Editing a minibinder against a Massilia KilA-N domain-containing protein

The surface this binder covers is a mostly helical patch on a KilA-N domain-containing protein from Massilia, where aliphatic and aromatic side chains lie among arginines and other polar residues. The target sequence may represent one domain of the protein.

Target: MTALVTAEYQGVAFSFQDDGWFNATAAAKRYGKEAGEWLRLPTTVEYLGAIARKHGKIPHLKTKRGRPDLGGGTWLHPKLAVMFARWLDVDFALWCDDQIEHLLRGEPLDGELADELSTVAERMPLYLAAAHALRRFRLAFPVSYRAFNAAAGSTNFRFMTKGQASRVVPVAARIASGTDTLDDWRLLHATGQLSTTGAGQLPLSGFEEVAD

Starting binder, 63 residues: DETTEKEIKETLKLLIKVAKILKEDGFPDDEIKSALKNVLSEFGSDFYEKLSSDDSLDRIIKV

Co-folded model of the target and the binder:
């Protein structure tokens, strides 16, 4: 049995299954449109062809009987959701574009999902980074935690949101894999949480560098 | 309920990974236990109480 999940954008509710499938009939009805109109557009047919070339042929729609508010209608594969939304509402399309731009710049996600608490799996790189920092630099766990929390804008990992985690997980992953950069350490030193730890052991430790 | 059990399983996997990282570098068991307690301190009291006993930590380190 599949649970329904509702997400909102600027007061517009969208229904998903827990596997990410999207109820296009319900969404289109809110805009006075029909999902079939979109599915027949030449651009939609072209996009489905592109998905098939990149990912192989996948089921892209399924129908369920019943009223749309009870889960009936045409459901679309998750890969179609953004394109369908762009057809429904130009302001929503612009919002999606803005979210993508923020991701490409390494900025936190905007909107409802970014404020959701992170999961253990999403934070796993932070814990592993703390272990590797102890191993590599003898940096105590509490020091690592304070530095990552400060860099993320969080008070502790338990309350770190998905948006906050997205800012620091890449740094943590690089520390854990040994691919950390000087910019990563400039970020962590800028928190003020590393200033007295492991004399001479941390990158940039014990040296003042000219800003560049 | 299934989400809670999944979280416990993921936490155990994490603790085992942390213990292995430190054990391979020759850290003594008491320092490894301290590190595991620091990891657990970020999960809330229910997780901490369930997993922080010396017996539980000894089992994690031995894996």
């Amino acid at each position: 049995m599949t649970a329904l999940v509702t997400a909102e954008y600027q007061g517009v509710a969208f229904s998903f299954q827990d596997d990410g499938w999207f109820n296009a009939t319900a969404a289109a009805k809110r805009y006075g449109k029909e999902a079939g109109e979109w599915l027949r557009l030449p651009t939609t047919v072209e996009y489905l062809g592109a998905i098939a070339r990149k990912h192989g042929k996948i089921p892209h729609l399924k129908t369920k009987r019943g009223r749309p508010d009870l889960g009936g209608g045409t459901w679309l594969h998750p890969k179609l959701a953004v394109m369908f939304a762009r057809w429904l509402d130009v302001d929503f399309a612009l919002w999606c574009d803005d979210q993508i731009e923020h991701l490409l710049r390494g900025e936190p996600l905007d909107g409802e999902l970014a404020d959701e608490l992170s999961t253990v799996a999403e934070r796993m790189p932070l814990y592993l980074a703390a272990a590797h920092a102890l191993r590599r630099f003898r940096l105590a766990f509490p020091v690592s935690y304070r530095a990552f929390n400060a860099a993320a804008g969080s008070t502790n990992f338990r309350f770190m949101t998905k948006g906050q985690a997205s800012r620091v997980v890449p740094v943590a992953a690089r520390i854990a894999s040994g691919t950390d950069t000087l910019d990563d350490w400039r970020l962590l030193h800028a928190t003020g949480q590393l200033s007295t730890t492991g004399a001479g052991q941390l990158p940039l430790s014990g040296f003042e560098e000219v800003a560049d | 309920d299934e989400t809670t059990e999944k979280e416990i399983k993921e936490t155990l996997k994490l603790l085992i990974k942390v213990a292995k990282i430190l054990k391979e570098d020759g850290f003594p068991d008491d320092e490894i236990k301290s590190a595991l307690k620091n990891v657990l301190s970020e999960f809330g009291s229910d997780f901490y109480e369930k997993l922080s006993s010396d017996d539980s930590l000894d089992r994690i380190i031995k894996v």

All structures and outcomes here are computed rather than measured, with each change judged by how a model rates the predicted interface. Each trial edits the template, the best design so far. Edited residues always belong to the binder.

Trial 1. Loop residue F27 rests against target L134, R135 and R138. E42, in helix 2, touches target Y127, Y145 and F157 and hydrogen-bonds to the F157 backbone. What do F27L and E42A do?

Result. The modelled interface deteriorates sharply, and the binder cannot be placed reliably. Losing an aromatic ring and a hydrogen-bonding carboxylate probably strips away support, though either edit could be responsible.

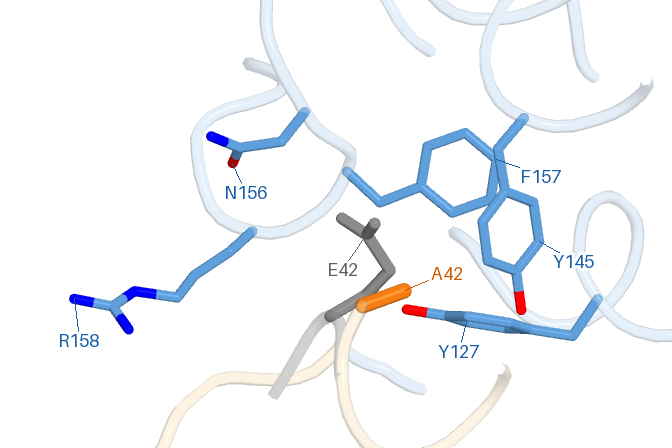
E42A, laid onto the earlier pose, with the old side chain gray, the new one orange and target Y127, Y145 and F157 among the blue residues. Dashes in these pictures mark polar contacts in a single prediction; a bond that most other predictions lack is treated as absent in the text.

Trial 2. In helix 1, E7 grazes target V120, L14 contacts target M124, Y127 and L128, and I21 meets target A131 and H132. F27 lies against target L134, R135 and R138. How do E7H, L14D, I21N and F27Y fare?

Result. The variant comes out far behind in the prediction, with no dependable pose. Burying polar groups at 14 and 21 is a plausible cost, but no edit is isolated.

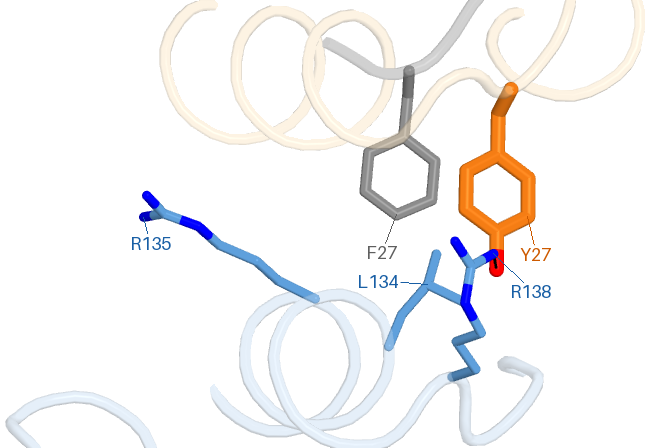
F27Y beside target L134, R135 and R138.

Trial 3. In helix 2, S41 has no lasting target contact, while F43 leans on target V120 and Y127. What follows from S41E and F43Q?

Result. The modelled interface improves, and both edits enter the template. Q43 stays against target Y127 and hydrogen-bonds to it and to R123, while E41 finds no regular partner. Among other shifts, binder E42 gains a hydrogen bond to target N149. The glutamine amide probably satisfies polar groups that phenylalanine cannot, although E41 may contribute.

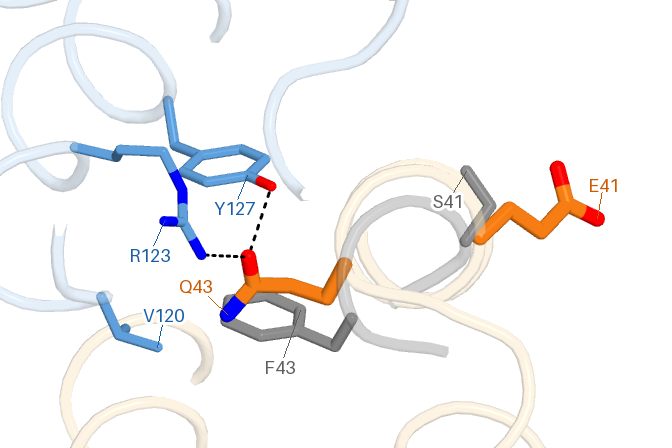
F43Q and S41E with target V120, R123 and Y127.

Trial 4. D25, in helix 1, lies against target R135, and A35, in helix 2, against target F141. What is expected of D25A and A35G?

Result. The pair is expected to help greatly and is carried forward. A25 still touches R135, and G35 only brushes F141. Binder N38 regains a contact with target P142, while the V39 backbone loses its hydrogen bond to target Y145. Smaller side chains may let the helices settle differently, but the contacts do not explain so large a gain.

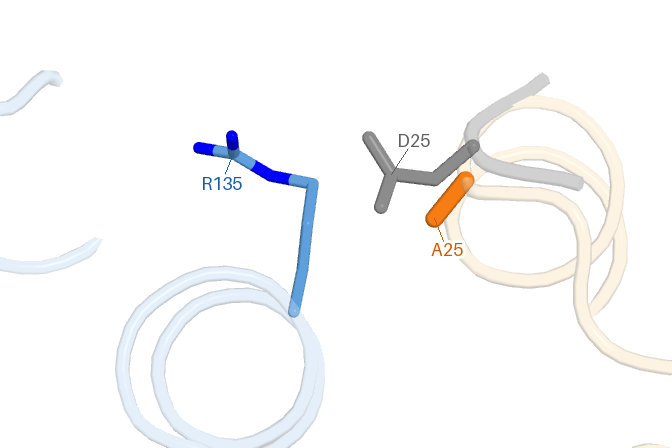
D25A next to target R135.

Trial 5. On helix 1, E10 touches target V120, and L14 sits against target M124 and Y127. What happens with E10Q and L14F?

Result. By the model, this design is much less likely to bind, and its position is uncertain. A rigid ring may not fit where leucine does, though removing the charge at 10 could also matter.

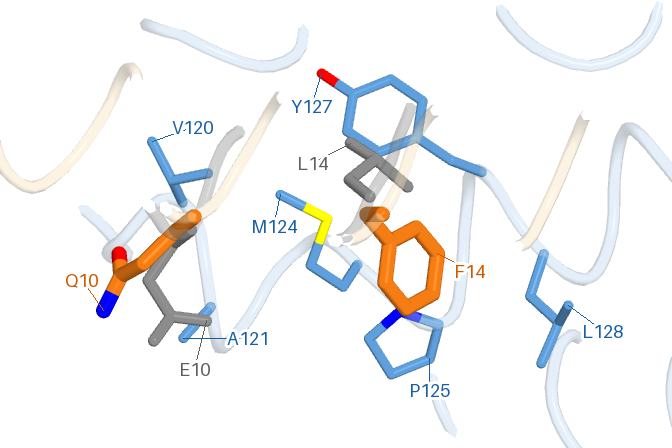
L14F and E10Q near target V120, M124, Y127 and L128.

Trial 6. Neither S45 in helix 3 nor K62 in helix 4 consistently reaches the target. How do S45K and K62N compare with the template?

Result. The prediction is essentially unchanged, and the template stays. K45 just reaches target R158, and N62 makes no lasting contact, so both positions seem peripheral.

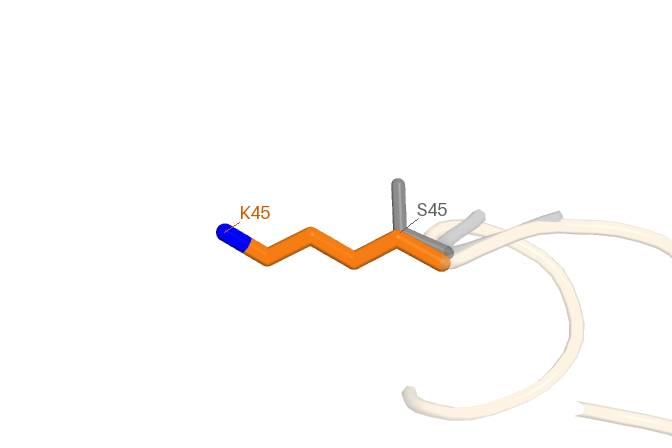
S45K, with no target residue close enough to draw.

Trial 7. I21 covers target A131 and H132. Q43 touches target V120 and Y127 and hydrogen-bonds to R123 and Y127. What do I21L and Q43W bring?

Result. Predicted binding is far worse, and no trustworthy pose emerges. Tryptophan is bulky and cannot reproduce the amide's hydrogen bonding, which is a likely cause, although the altered branching at 21 is never tested alone.

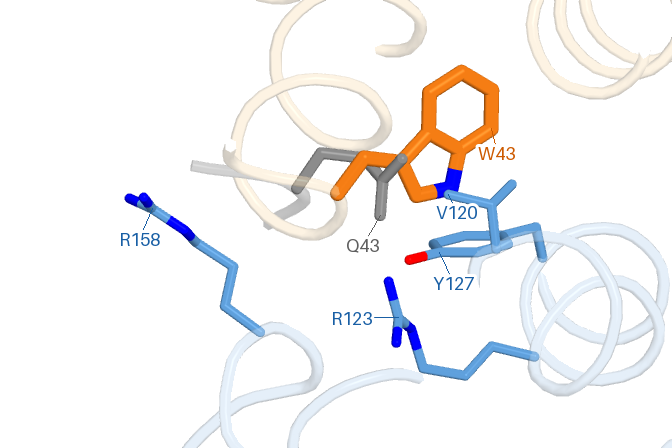
Q43W among target V120, R123, Y127 and R158.

Trial 8. E7 rests on target V120, and V39, in helix 2, on target Y127 and F141. Where do E7I and V39A leave the design?

Result. It comes out behind in the prediction. I7 only skims V120, and A39 keeps Y127 but loses F141. Binder Q43 also loses its packing against target Y127, and a new salt bridge from binder D46 to target R158 does not compensate. Alanine may leave this aromatic patch underfilled.

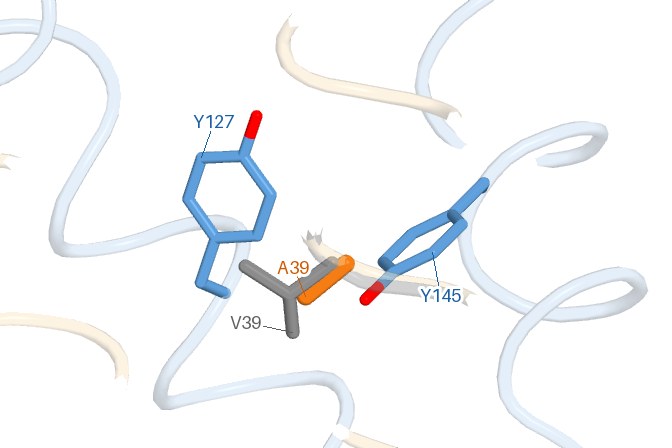
V39A near target Y127 and Y145, with the old binder laid onto the new pose.

Trial 9. L14 contacts target M124 and Y127, while L22, further along helix 1, contacts target L134. What is the effect of L14F and L22F?

Result. These edits are expected to hurt badly, and the model finds no convincing placement. Both keep the surface hydrophobic, so size or shape is the likelier problem. L14F recurs from trial 5, though again with a companion.

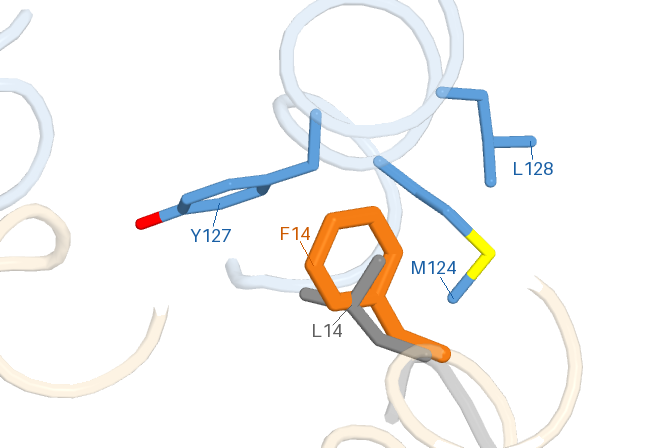
L14F, laid onto the earlier pose, beside target M124, Y127 and L128.

Trial 10. E7 meets target V120, and L22 meets target L134. How does the design respond to E7Q and L22R?

Result. The modelled interface deteriorates severely, leaving no reliable contacts to read. Arginine probably brings a charge into a nonpolar spot that leucine suits.

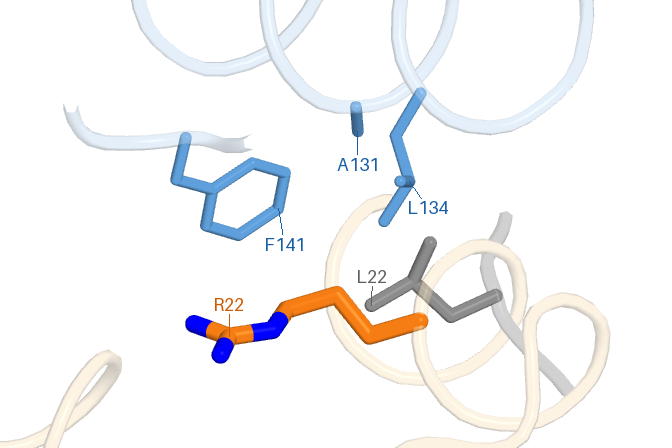
L22R with target A131, L134 and F141.

Trial 11. E42 lies among target Y127, Y145 and F157, hydrogen-bonding to N149 and the F157 backbone. Q43 hydrogen-bonds to target R123 and Y127. What comes of E42Y and Q43A?

Result. The design is predicted to bind far worse. Y42 still touches Y145 and F157, but the edited positions now hydrogen-bond only through their backbones, to target Y127 and R123. Ring packing seems a poor substitute for the lost side-chain bonds.

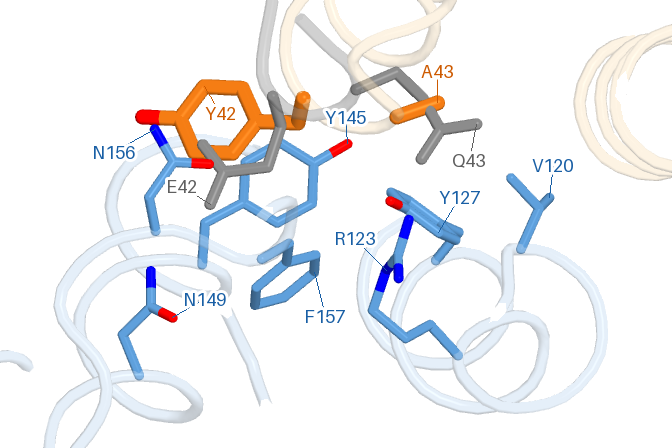
E42Y and Q43A amid target R123, Y127, Y145, N149 and F157.

Trial 12. E7 touches target V120, and V39 touches target Y127 and F141. What about E7D and V39L?

Result. The variant draws roughly level in the prediction and is not adopted. D7 keeps V120, while L39 keeps Y127 and loses F141, so losing F141 is unlikely to explain trial 8 by itself. Binder Q43 loses its bond to target R123, perhaps offset by new helix 1 contacts with target L128 and A131.

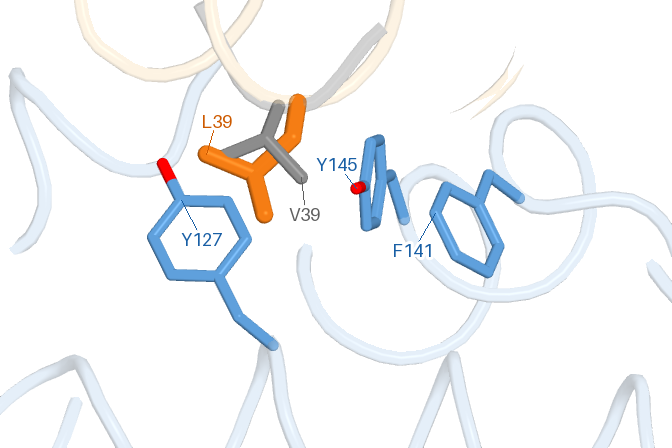
V39L beside target Y127, F141 and Y145.

Trial 13. N38, in helix 2, lies on target F141 and P142. K13 and E24 in helix 1 and D55 in helix 4 have no regular target partners. How do K13E, E24K, N38F and D55E fare?

Result. The design comes out ahead in the prediction, and all four edits join the template. F38 keeps the same neighbors, the other three still lack lasting contacts, and binder E42 now also touches target N156. A phenyl ring plausibly suits the nonpolar F141 and P142 rings better than an amide does, though the other edits may contribute.

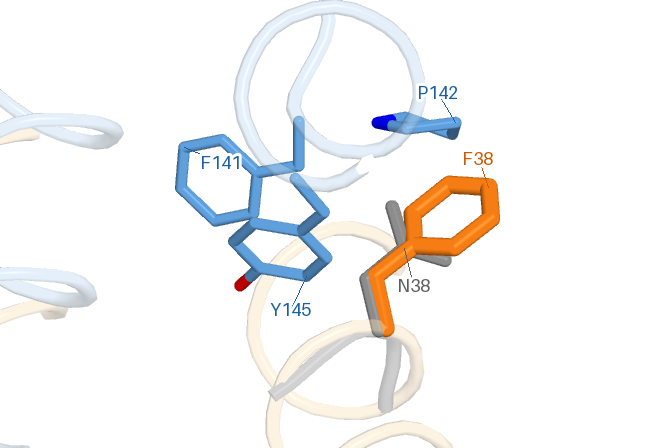
N38F with target F141, P142 and Y145.

Trial 14. F38 covers target F141 and P142, and Q43 bonds to target R123 and Y127. Loop residue G44 grazes target R158, while F47 in helix 3 has no persistent target contact. What do F38S, Q43P, G44S and F47V do?

Result. Binding becomes much less likely, by the model. S38 keeps F141 and gains a backbone bond to target Y145, but loses P142. P43 and S44 merely brush R158, and binder E42 loses its bonds to target N149 and N156. Proline removes the amide and may distort the end of helix 2, displacing its neighbor.

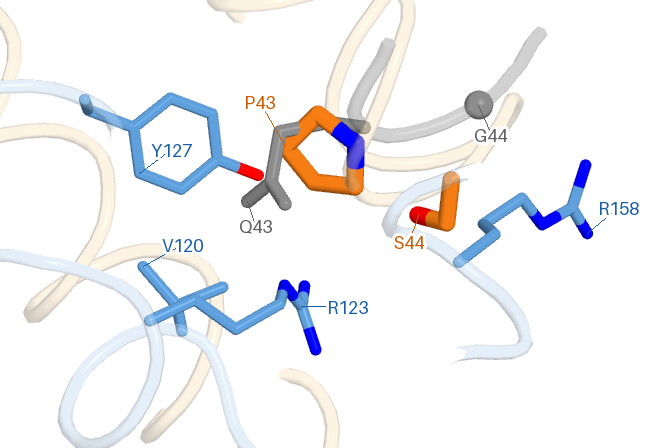
Q43P and G44S near target V120, R123, Y127 and R158.

Trial 15. F38 sits against target F141 and P142, and V39 against target Y127 and F141. What follows from F38W and V39A?

Result. The modelled interface deteriorates. W38 retains both partners, A39 retains only Y127, and binder E42 loses its bond to target N156. As in trial 8, alanine may be too small, but tryptophan could share the blame.

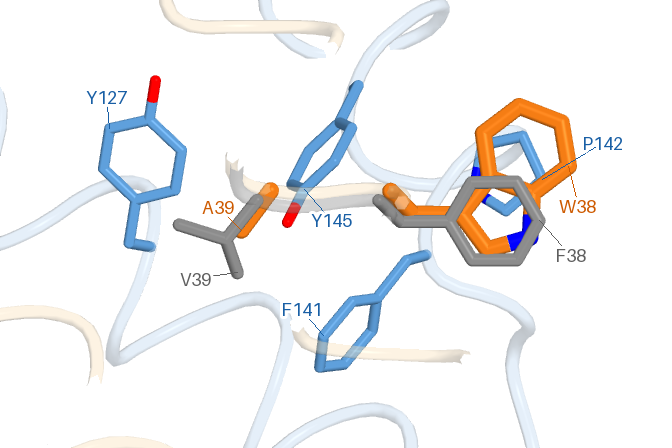
F38W and V39A with target Y127, F141, P142 and Y145.

Trial 16. V18, in helix 1, and V39 both touch target F141, and V39 also meets target Y127. How do V18F and V39F compare with the template?

Result. They fall far behind in the prediction, with the binder's placement unresolved. Two added rings around the same target residue probably overcrowd the interface.

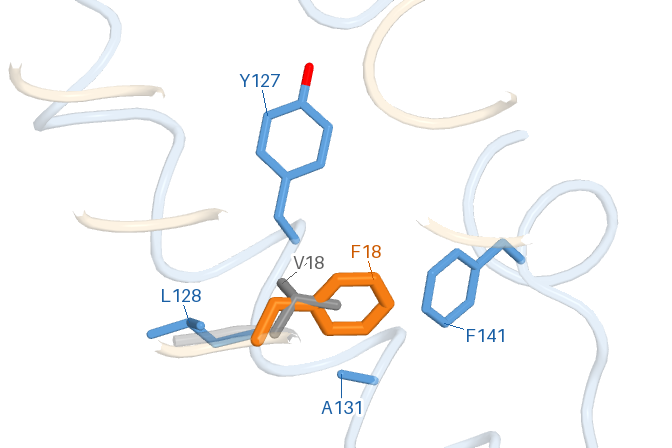
V18F, laid onto the earlier pose, near target Y127, L128, A131 and F141.

Trial 17. L22 contacts target L134, while E42 hydrogen-bonds to target N149, N156 and the F157 backbone. What happens with L22V and E42Y?

Result. The pair is expected to hurt greatly. V22 still reaches L134, and Y42 lies against target Y145, N156 and F157 but makes none of glutamate's hydrogen bonds. Their loss is the likeliest cause, consistent with trial 11.

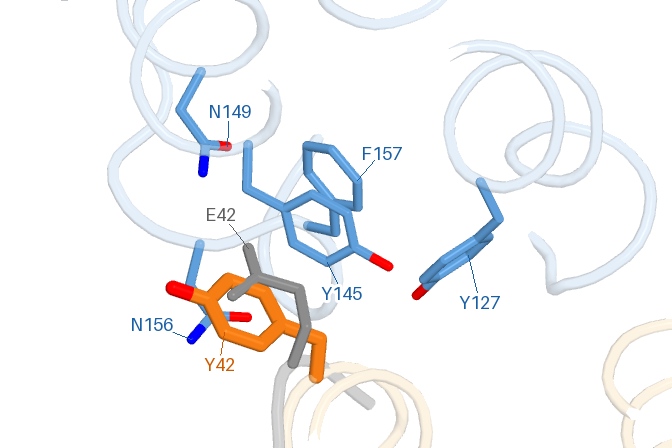
E42Y among target Y127, Y145, N149, N156 and F157.

Trial 18. G35 skims target F141, and G44 skims target R158. E42 bonds to target N149, N156 and F157, and Q43 to target R123 and Y127. What is expected of G35Y, E42Y, Q43E and G44Y?

Result. The variant is predicted to bind much worse. Y35 settles against target L134 and F141, Y44 hardly reaches R158, and E43 forms a salt bridge with R123 while keeping a bond to Y127. Y42 again lacks glutamate's hydrogen bonds, which may outweigh the new contacts.

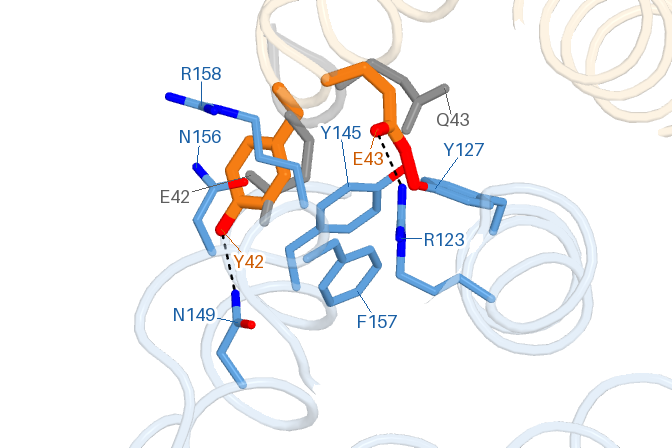
E42Y and Q43E with target R123, Y127, Y145, N149, N156 and F157.

The best design overall comes from trial 13 and stands far ahead of the start in the prediction. It carries K13E, E24K, D25A, A35G, N38F, S41E, F43Q and D55E.

Final binder: DETTEKEIKETLELLIKVAKILKKAGFPDDEIKSGLKFVLEEQGSDFYEKLSSDESLDRIIKV

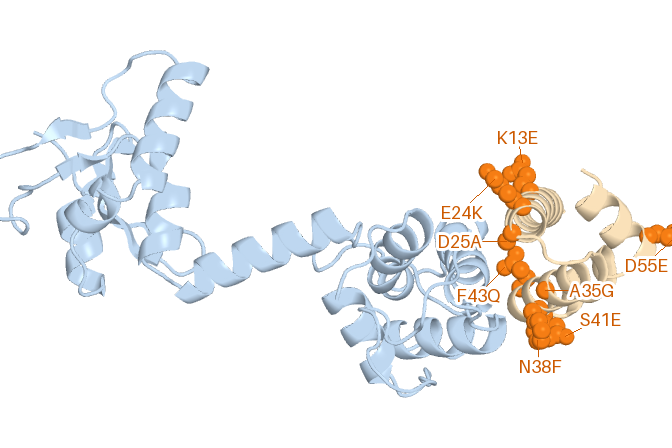
The final complex, with the target pale blue, the binder pale orange and side chains that differ from the start as orange spheres.

Against this target, the predictions favor a closely fitted hydrophobic face beside a pair of polar anchors. Binder L14, V18, I21, L22 and V39 supply moderate aliphatic side chains for the surface running from target M124 to F141, with F27 alongside. Binder E42 offers a carboxylate to target N149, N156 and the F157 backbone, and Q43 offers an amide to target R123 and Y127. Small residues at binder 25 and 35 and phenylalanine at 38 also feature in the favored designs.

Since edits always come in groups, advice on any single position is an inference. The predictions favor avoiding charge or aromatic bulk at binder 14 and 22, paired rings at 18 and 39, and alanine at 39, and they favor keeping the hydrogen-bonding side chains at 42 and 43.